Q: How can an antibody hold a surface whose strands are greasy and aromatic, while a neighbouring loop offers a polar glutamine and a positively charged lysine? The target is a DDE-type integrase/transposase/recombinase domain from Enterocloster, and the binder is an antibody Fv. H: marks its heavy chain and L: its light chain, each numbered sequentially.

Target sequence: MGRDFEAETIHQKWCTDITCIHVQKEGWTYLASVMDLCSRKTIGYAYGTSMTAELAVEAVKNACLNVRNTQGILLHSDLGSQYTSQAFESYLHSQGILHSAVKGIPMTTPA

Starting binder, heavy then light chain: VH: EVQLQQSGAELARPGASVKLSCKASGYTFTDYFMQWVKQRPGQGLEWIGAIDPEDGDTRYIQNFKGKATLTADKSSSTAYMQLSSLASEDSAVYYCARFSFSGNGHSKAYWGQGTSVTVSS VL: DIVMTQSPASLSMAIGEKVTIRCITSTDVHFFINWYQQKPGEPPKLLISEHNRLQPGVPSRFSSSGYGTDFVFTIENMLSEDVADYYCLQLASEPYTFGGGTKLEIK

In silico complex, binder last:
């Protein structure tokens, strides 16, 4: 097996992150996204005005909508409080998704 | 009902300046940036820049720095664009528009009817 | 500045055919793509906003798809009233930039 951020099949390994986006007259907004590491495509996202655990959960929920079986998927994130929260961990556990939280994972530049 | 009413057609000589206006109604003028867009005859759309009417903050694409000057008057809910040192390539229709991304994901767009500027010697 | 590459520049289609227009961005614009229709002598009209969201009152034969850098605009079952110029616009980063446009004509 190569590095943790390489996947041979779709829906084996996912990566999630939150990007800050500045919007005219609204200020900073936040985009939570989930990328499949095989296809390198964003498979779910959520957008809002607060960087919260609920936003992170919603992005994963949206990714799961198009996947029949989420058991055993490995989801990578950084150590942000939204990813270490009880709400986020509980949702992943409910879907059978395994969580790897590490420092400094960029969504657009796989390590 | 949101409406953007632009000033009438302009005829100008090379080297002159014109000032175009865009009067907004049907919404709180200072809540949104006002965008300006150029379209040469038979050509595509080109973003010029934008102004925040609340504090006068402006944005310009590089090609229009020094060419266009955006201002706004809160009391009359009117945005202005001055074009300076006019040349033949400035002959175009100029639109004001309110288009921006909404944080709630339900963006809308409103455009003025356009103002034709013709530069001829 | 984000470069927007829109293709084709012109397209002739028969009534009832499917129209496909692409917009490729030089950097990731996520879902911040808008699609505009413009008829002669008129201002642009927003058909599809961010999240590939169809605007109210726009017929369902119009749609778009894509995320990131590759976007597709589709008209199912071309009608004569669809003859217009079409533009993509990115709102992810200033300066905002339009695609070069697609002139859609009846064959």
């Amino acid at each position: 097996m190569g590095r943790d951020f390489e996947a041979e099949t779709i829906h084996q390994k996912w990566c999630t992150d939150i990007t800050c986006i500045h919007v005219q007259k609204e200020g900073w907004t936040y985009l939570a996204s989930v990328m499949d590491l095989c296809s390198r495509k964003t498979i779910g996202y959520a957008y809002g005005t607060s960087m919260t655990a609920e936003l992170a959960v919603e992005a994963v929920k949206n990714a799961c909508l198009n996947v029949r079986n989420t058991q055993g998927i490995l989801l990578h994130s950084d150590l942000g409080s939204q990813y270490t929260s009880q709400a986020f961990e509980s949702y992943l556990h409910s879907q059978g998704i395994l969580h790897s939280a590490v420092k400094g994972i960029p969504m657009t530049t796989p390590a | 009902e949101v409406q953007l009413q632009q000033s009438g057609a302009e005829l100008a000589r090379p080297g002159a300046s014109v000032k175009l206006s865009c009067k907004a109604s049907g919404y709180t003028f200072t809540d949104y940036f006002m965008q300006w867009v150029k379209q040469r005859p038979g050509q595509g759309l080109e973003w010029i820049g934008a102004i925040d009417p609340e504090d006068g903050d402006t944005r310009y694409i590089q090609n229009f720095k020094g060419k266009a000057t955006l201002t706004a008057d809160k009391s009359s809910s009117t945005a202005y664009m001055q074009l300076s040192s006019l040349a033949s390539e400035d002959s175009a229709v100029y639109y004001c528009a309110r288009f921006s991304f909404s944080g709630n994901g339900h963006s809308k767009a409103y455009w003025g009817q356009g103002t034709s500027v013709t530069v001829s010697s | 500045d984000i470069v927007m590459t829109q293709s084709p520049a012109s397209l002739s289609m028969a009534i009832g055919e499917k129209v496909t227009i692409r917009c490729i961005t030089s950097t990731d614009v996520h879902f911040f793509i808008n699609w505009y229709q413009q008829k002669p002598g008129e201002p642009p009209k927003l058909l599809i906003s961010e999240h590939n969201r169809l605007q109210p009152g726009v017929p369902s034969r119009f749609s778009s798809s894509g995320y990131g850098t590759d976007f597709v605009f589709t008209i199912e079952n071309m009608l004569s009233e669809d003859v217009a110029d079409y533009y993509c616009l990115q709102l992810a980063s200033e300066p905002y930039t339009f695609g070069g446009g697609t002139k859609l004509e009846i064959k």

What holds the starting complex together?

A: Two kinds of contact. H:F33 lies against target Q24 and K25, and H:D52 and H:E54 form salt bridges with K25. L:F31 packs against target L31, Y45 and Y47, L:F32 against I21, and H:F101 against V23 and Y47. L:E94 and L:Y96 hydrogen-bond to Q24. The structures are modelled, and every statement about binding is a prediction drawn from them, not a measurement.

Q: Start in CDR H1, where H:Y32 only grazes target K25. Does H:Y32H give better affinity than the incumbent has?

A: Yes, better affinity is predicted for H:Y32H, and this mutant becomes the incumbent. The smaller H:H32 still only grazes K25, so the contacts don't explain the gain.

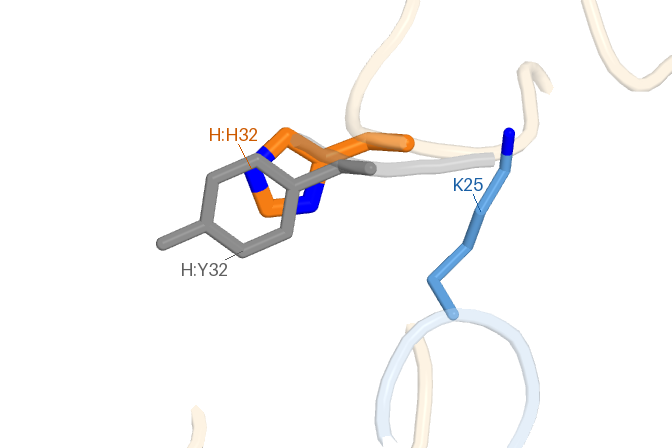
Close-up of H:Y32H, with the old side chain gray, the new one orange and target K25 blue. Throughout, dashed lines are the polar contacts of just the one model drawn; the text counts only contacts that most of the models share.

Q: Now two light-chain mutations together: L:D28N in CDR L1, where the aspartate skims target A111, and L:E94K in CDR L3. Is complex formation favoured or disfavoured?

A: Strongly disfavoured, by prediction, for L:D28N with L:E94K; the incumbent stays. L:E94 had hydrogen-bonded to target Q24, but the model finds no dependable placement for either new residue. Both mutations remove negative charge, which may matter beside a site containing K25. The pair can't show which one does the harm.

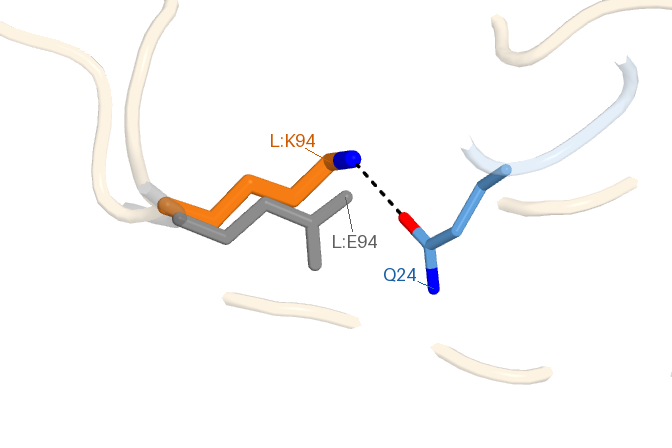
Close-up of L:E94K, with target Q24.

Q: Next, H:F33D in CDR H1 with L:H30N in CDR L1. Affinity-enhancing, affinity-reducing or neutral?

A: Affinity-reducing, and by a large predicted margin, for H:F33D with L:H30N. The incumbent is kept. H:F33 covers target Q24 and K25, whereas H:D33 just brushes Q24. L:N30 still packs on target L31, as L:H30 did, but the L:E94 hydrogen bond to Q24 disappears. The smaller aspartate probably can't replace the phenylalanine's broad surface, though the mutations are not separated.

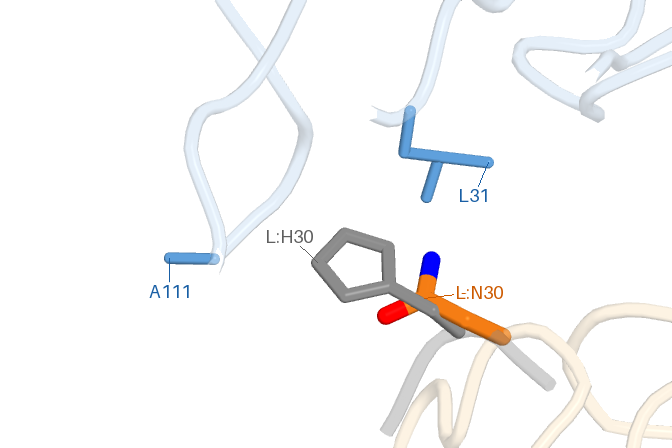
Close-up of L:H30N, with target L31 and A111.

Q: Suppose the binder takes on H:F33G together with H:D52E, which keeps the negative charge in CDR H2. How would binding shift?

A: It would likely weaken a great deal with H:F33G and H:D52E, so this mutant is not carried forward. H:G33 has no steady contact with the target, and H:E52 only grazes Q24 and K25 where H:D52 made a salt bridge with K25. The L:E94 bond to Q24 is lost too. Glycine's missing side chain is a likely contributor, but so is the lost salt bridge.

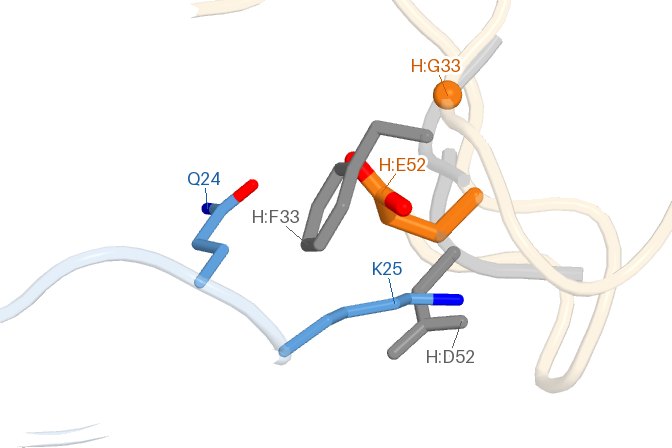
Close-up of H:F33G and H:D52E, with target Q24 and K25.

Q: In CDR L3, L:Y96 now only grazes target Q24 in the incumbent. Does L:Y96F, which removes just a hydroxyl, give better affinity?

A: No, about equal affinity is predicted for L:Y96F, and the incumbent stays. L:F96 has no steady contact with the target, but little was there to lose. The hydroxyl appears dispensable in this setting.

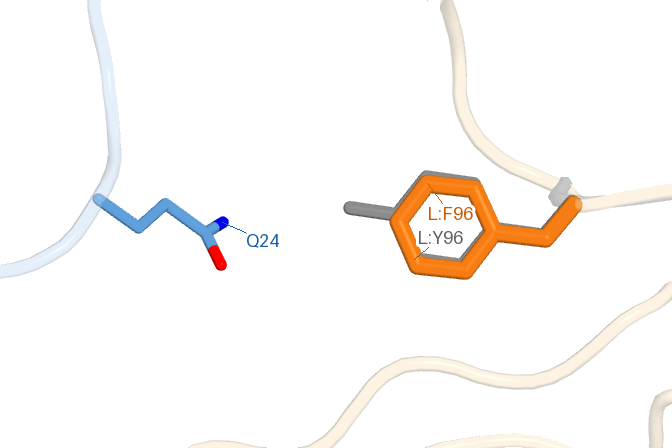
Close-up of L:Y96F, with target Q24.

Q: Take H:S102R in CDR H3, where the serine skims target E26, along with L:H30I in CDR L1. Is complex formation favoured?

A: No, it is predicted to be strongly disfavoured by H:S102R with L:H30I, and the incumbent holds. H:R102 adds only a light touch on target V23 to the one on E26. L:I30 keeps the packing on L31, while L:H51 loses its packing on Y47. These changes look too small to explain so large a drop, and the pair leaves the blame unassigned.

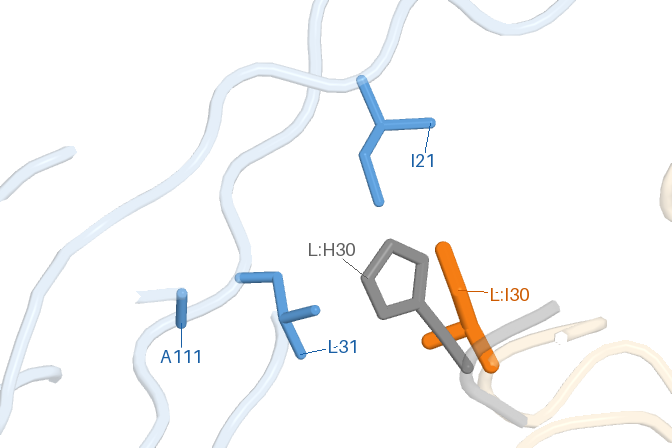
Close-up of L:H30I, with target I21, L31 and A111.

Q: What of L:H30D in CDR L1 with L:H51Y in CDR L2? How should that mutant be classified?

A: Affinity-reducing, again with a large predicted loss, for L:H30D with L:H51Y. The incumbent is unchanged. L:H30 packs on target L31, and L:H51 hydrogen-bonds to Y45 while packing on Y45 and Y47. Neither replacement settles into a reliable modelled position. A charged aspartate suits greasy L31 poorly, which may contribute, but the effect of L:H51Y can't be separated.

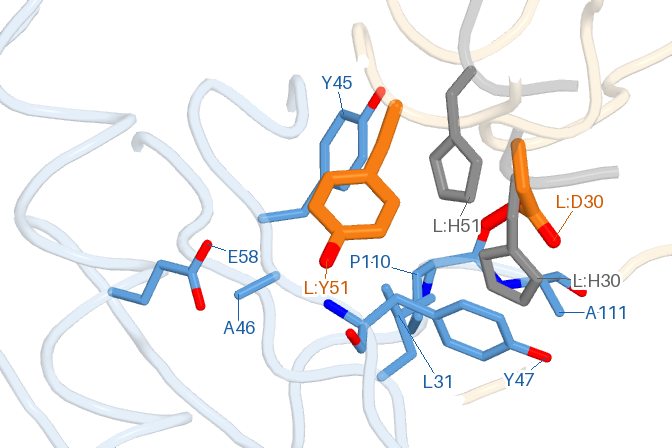
Close-up of L:H30D and L:H51Y, with target L31, Y45 and Y47 among the residues drawn.

Q: Back in CDR H3, the backbone of H:G103 hydrogen-bonds to target E26. How would binding shift with H:G103L?

A: It would probably not shift with H:G103L, so the incumbent remains. The backbone bond to E26 goes, and H:L103 packs on target Y47 instead. H:Q35 also gains a hydrogen bond to Q24. The new greasy contact may offset the lost bond.

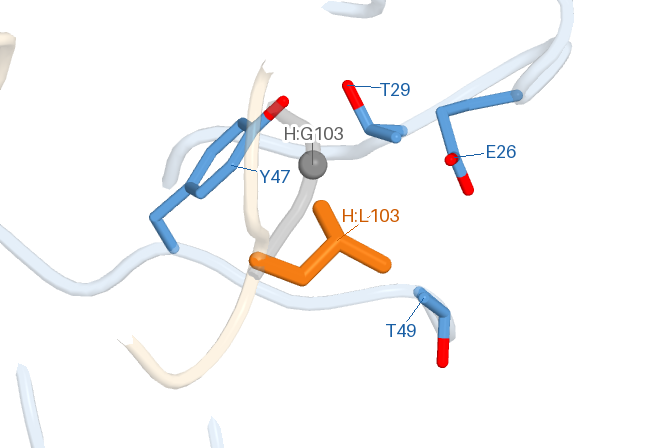
Close-up of H:G103L, with target E26, T29, Y47 and T49.

Q: Two aromatic swaps, then: H:F33Y in CDR H1 and L:F32Y in CDR L1. Does adding a hydroxyl to each ring give better affinity?

A: No, much poorer affinity is predicted for H:F33Y with L:F32Y, and the incumbent stays. H:F33 packs on target Q24 and K25, and L:F32 on I21, but neither tyrosine finds a dependable place. The added polarity may be unwelcome at one or both positions; the pair can't say which.

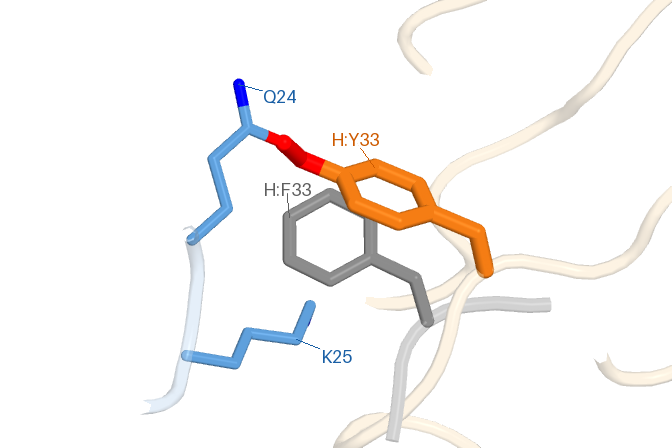
Close-up of H:F33Y, with target Q24 and K25.

Q: Now L:Y96F returns, paired with H:S102P in CDR H3. Is complex formation favoured or disfavoured?

A: Favoured, by prediction: H:S102P with L:Y96F is better than the incumbent and replaces it. H:P102 packs on target Y47, where the serine only grazed E26, and L:F96 now packs on Q24. H:Q35 gains a hydrogen bond to Q24, and H:F101 shifts its packing from Y47 to Q24. Added nonpolar contact may help. L:Y96F alone was neutral, which points to H:S102P or to the combination, but H:S102P is not tested alone.

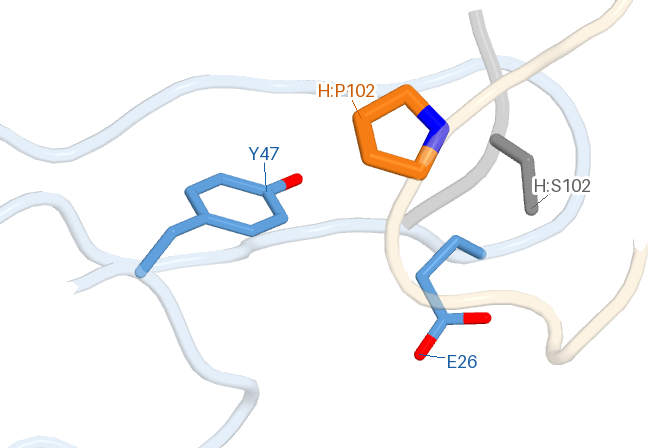
Close-up of H:S102P, with target E26 and Y47.

Q: With that incumbent, L:E94 can be tested by itself. How does L:E94S classify?

A: Affinity-reducing, with a large predicted loss, for L:E94S; the incumbent stands. The small, neutral serine has no steady contact, so the L:E94 hydrogen bond to target Q24 is gone. H:Q35 and H:F101 lose their contacts with Q24 as well. Losing the glutamate's charge and reach probably matters.

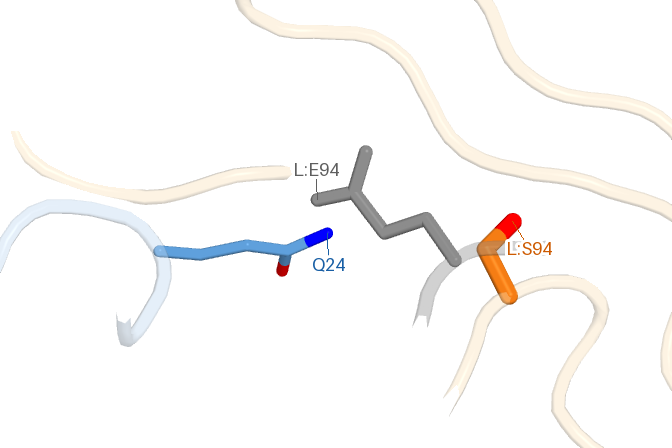
Close-up of L:E94S, with target Q24.

Q: H:F101 in CDR H3 packs on target V23 and Q24. How would binding shift with H:F101H?

A: It would probably not shift with H:F101H, and the incumbent is retained. H:H101 still packs on V23 and exchanges Q24 for E26. Another aromatic ring seems able to serve here.

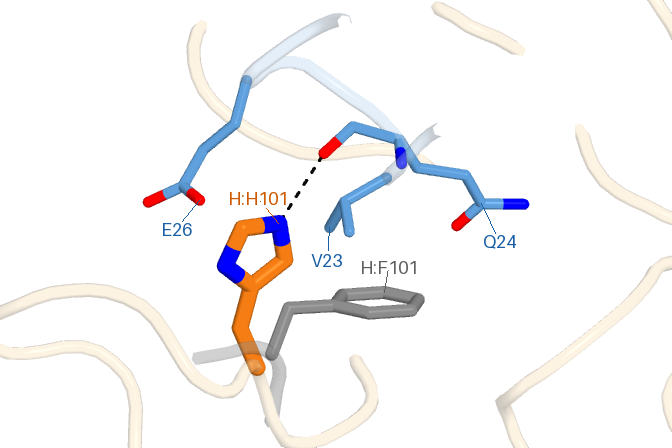
Close-up of H:F101H, with target V23, Q24 and E26.

Q: What if both positions stay greasy but lose their rings, with H:F33L and L:F32M? Is affinity better?

A: No, H:F33L with L:F32M has much poorer predicted affinity, and the incumbent stays. H:L33 keeps target Q24 but loses K25. L:M32 keeps I21 but loses V23 and Y47. The hydrogen bonds from H:Q35 and L:E94 to Q24 also vanish. Losing aromatic surface may be costly, though the two positions remain entangled.

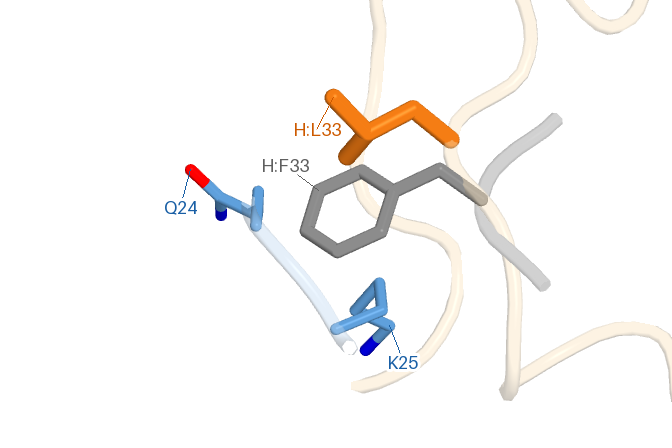
Close-up of H:F33L, with target Q24 and K25.

Q: L:E94K appeared earlier with a partner. Is complex formation favoured when it is the only mutation?

A: It is predicted to be strongly disfavoured by L:E94K alone, so the incumbent holds. L:K94 still hydrogen-bonds to target Q24, yet H:Q35 loses its bond there and H:F101 its packing on V23 and Q24. One bond to Q24 is therefore not enough. Like serine, lysine lacks the glutamate's negative charge, which may be what this position needs.

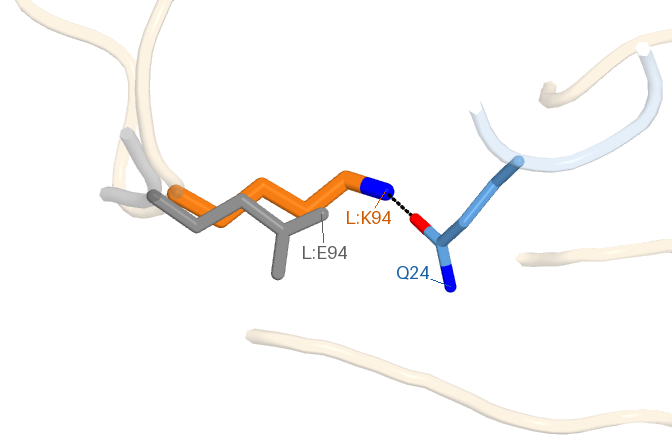
Close-up of L:E94K, with the old binder laid onto the new pose and target Q24 shown.

Q: Next, L:F32I in CDR L1 with L:H51R in CDR L2. Enhancing, reducing or neutral?

A: Affinity-enhancing, by prediction: L:F32I with L:H51R is better than the incumbent and takes its place. L:I32 keeps target I21 but gives up V23 and Y47. L:R51 keeps the hydrogen bond to Y45 without the packing. The listed contacts shrink, so they don't explain the gain, and neither mutation can claim it alone.

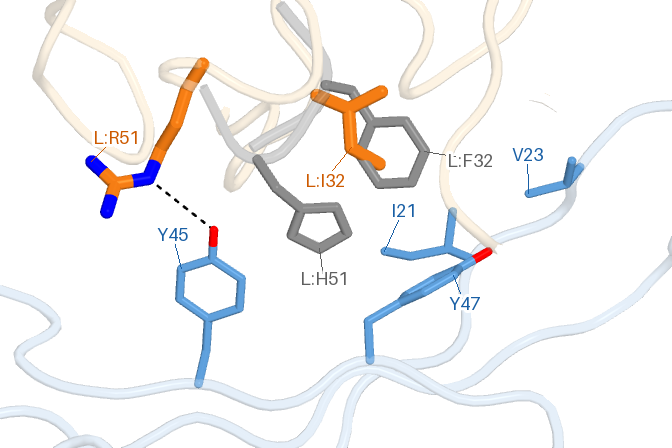
Close-up of L:F32I and L:H51R, with target I21, V23, Y45 and Y47.

Q: L:F31, also in CDR L1, packs on target L31, Y45 and Y47. How would binding shift with L:F31G?

A: It would likely weaken greatly with L:F31G, and the incumbent stays. Glycine has no side chain to fill the phenylalanine's place, and the model gives it no dependable position. As a single mutation, this suggests that the ring itself is important.

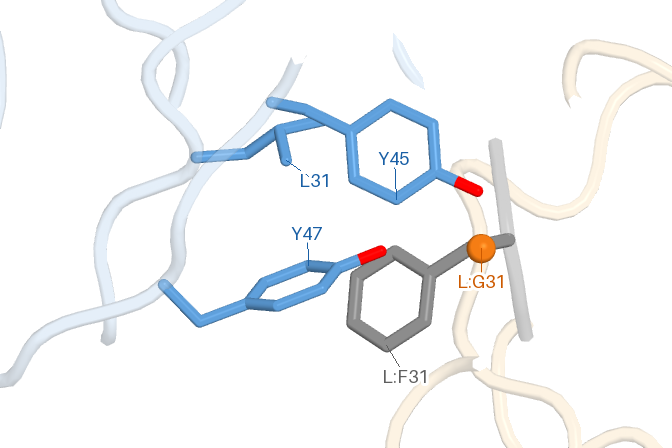
Close-up of L:F31G, with target L31, Y45 and Y47.

Q: Consider two larger aromatics in the heavy chain, H:D31W in CDR H1 and H:G103F in CDR H3. Do they give better affinity?

A: No, poorer affinity is predicted for H:D31W with H:G103F, and the incumbent is kept. H:W31 only grazes target K25, as H:D31 did. H:F103 packs on E26, Y47 and T49, where the glycine barely met Y47. More contact accompanies weaker predicted binding, and the contacts don't say why.

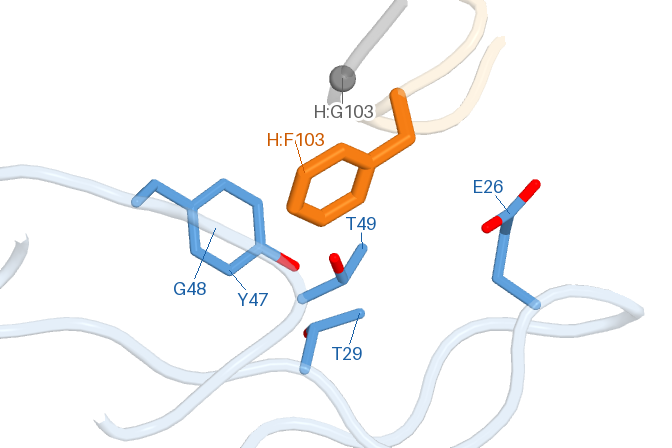
Close-up of H:G103F, with target E26, Y47 and T49 among the residues drawn.

Q: Which design is best overall?

A: The mutant that adds L:F32I and L:H51R, which also carries H:Y32H, H:S102P and L:Y96F. It is predicted to bind far better than the starting design.

Final binder, heavy then light chain: VH: EVQLQQSGAELARPGASVKLSCKASGYTFTDHFMQWVKQRPGQGLEWIGAIDPEDGDTRYIQNFKGKATLTADKSSSTAYMQLSSLASEDSAVYYCARFSFPGNGHSKAYWGQGTSVTVSS VL: DIVMTQSPASLSMAIGEKVTIRCITSTDVHFIINWYQQKPGEPPKLLISERNRLQPGVPSRFSSSGYGTDFVFTIENMLSEDVADYYCLQLASEPFTFGGGTKLEIK

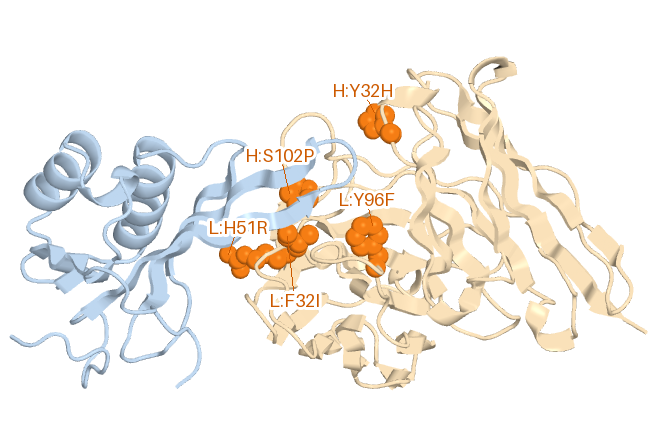
The whole final complex, with the target pale blue, the binder pale orange and the side chains that differ from the start as orange spheres.

Q: What does this target want from a binder?

A: The predictions favor a negative charge at L:94, where serine and lysine each fail alone, and an aromatic ring at L:31 against target L31, Y45 and Y47. They also favor phenylalanine at H:33 over Q24 and K25: aspartate, glycine, tyrosine and leucine all sit in much weaker mutants, though always with a partner mutation. Keeping H:D52 for its salt bridge with K25 looks prudent, since glutamate appears only in a losing pair.

Other positions are more forgiving. H:101 accepts phenylalanine or histidine, and H:103 accepts leucine, while phenylalanine there is unproven. Proline at H:102 and phenylalanine at L:96 work well together. At L:32, isoleucine belongs to a winning pair, while tyrosine and methionine belong to losing ones. Arginine at L:51 shares that winning pair. L:H30 is best left alone, because every mutant that changes it is much weaker, again never in isolation.

Avoid stripping away the key rings or the charge at L:94, and don't judge a mutation by contact alone: the predictions sometimes favor the design that touches less.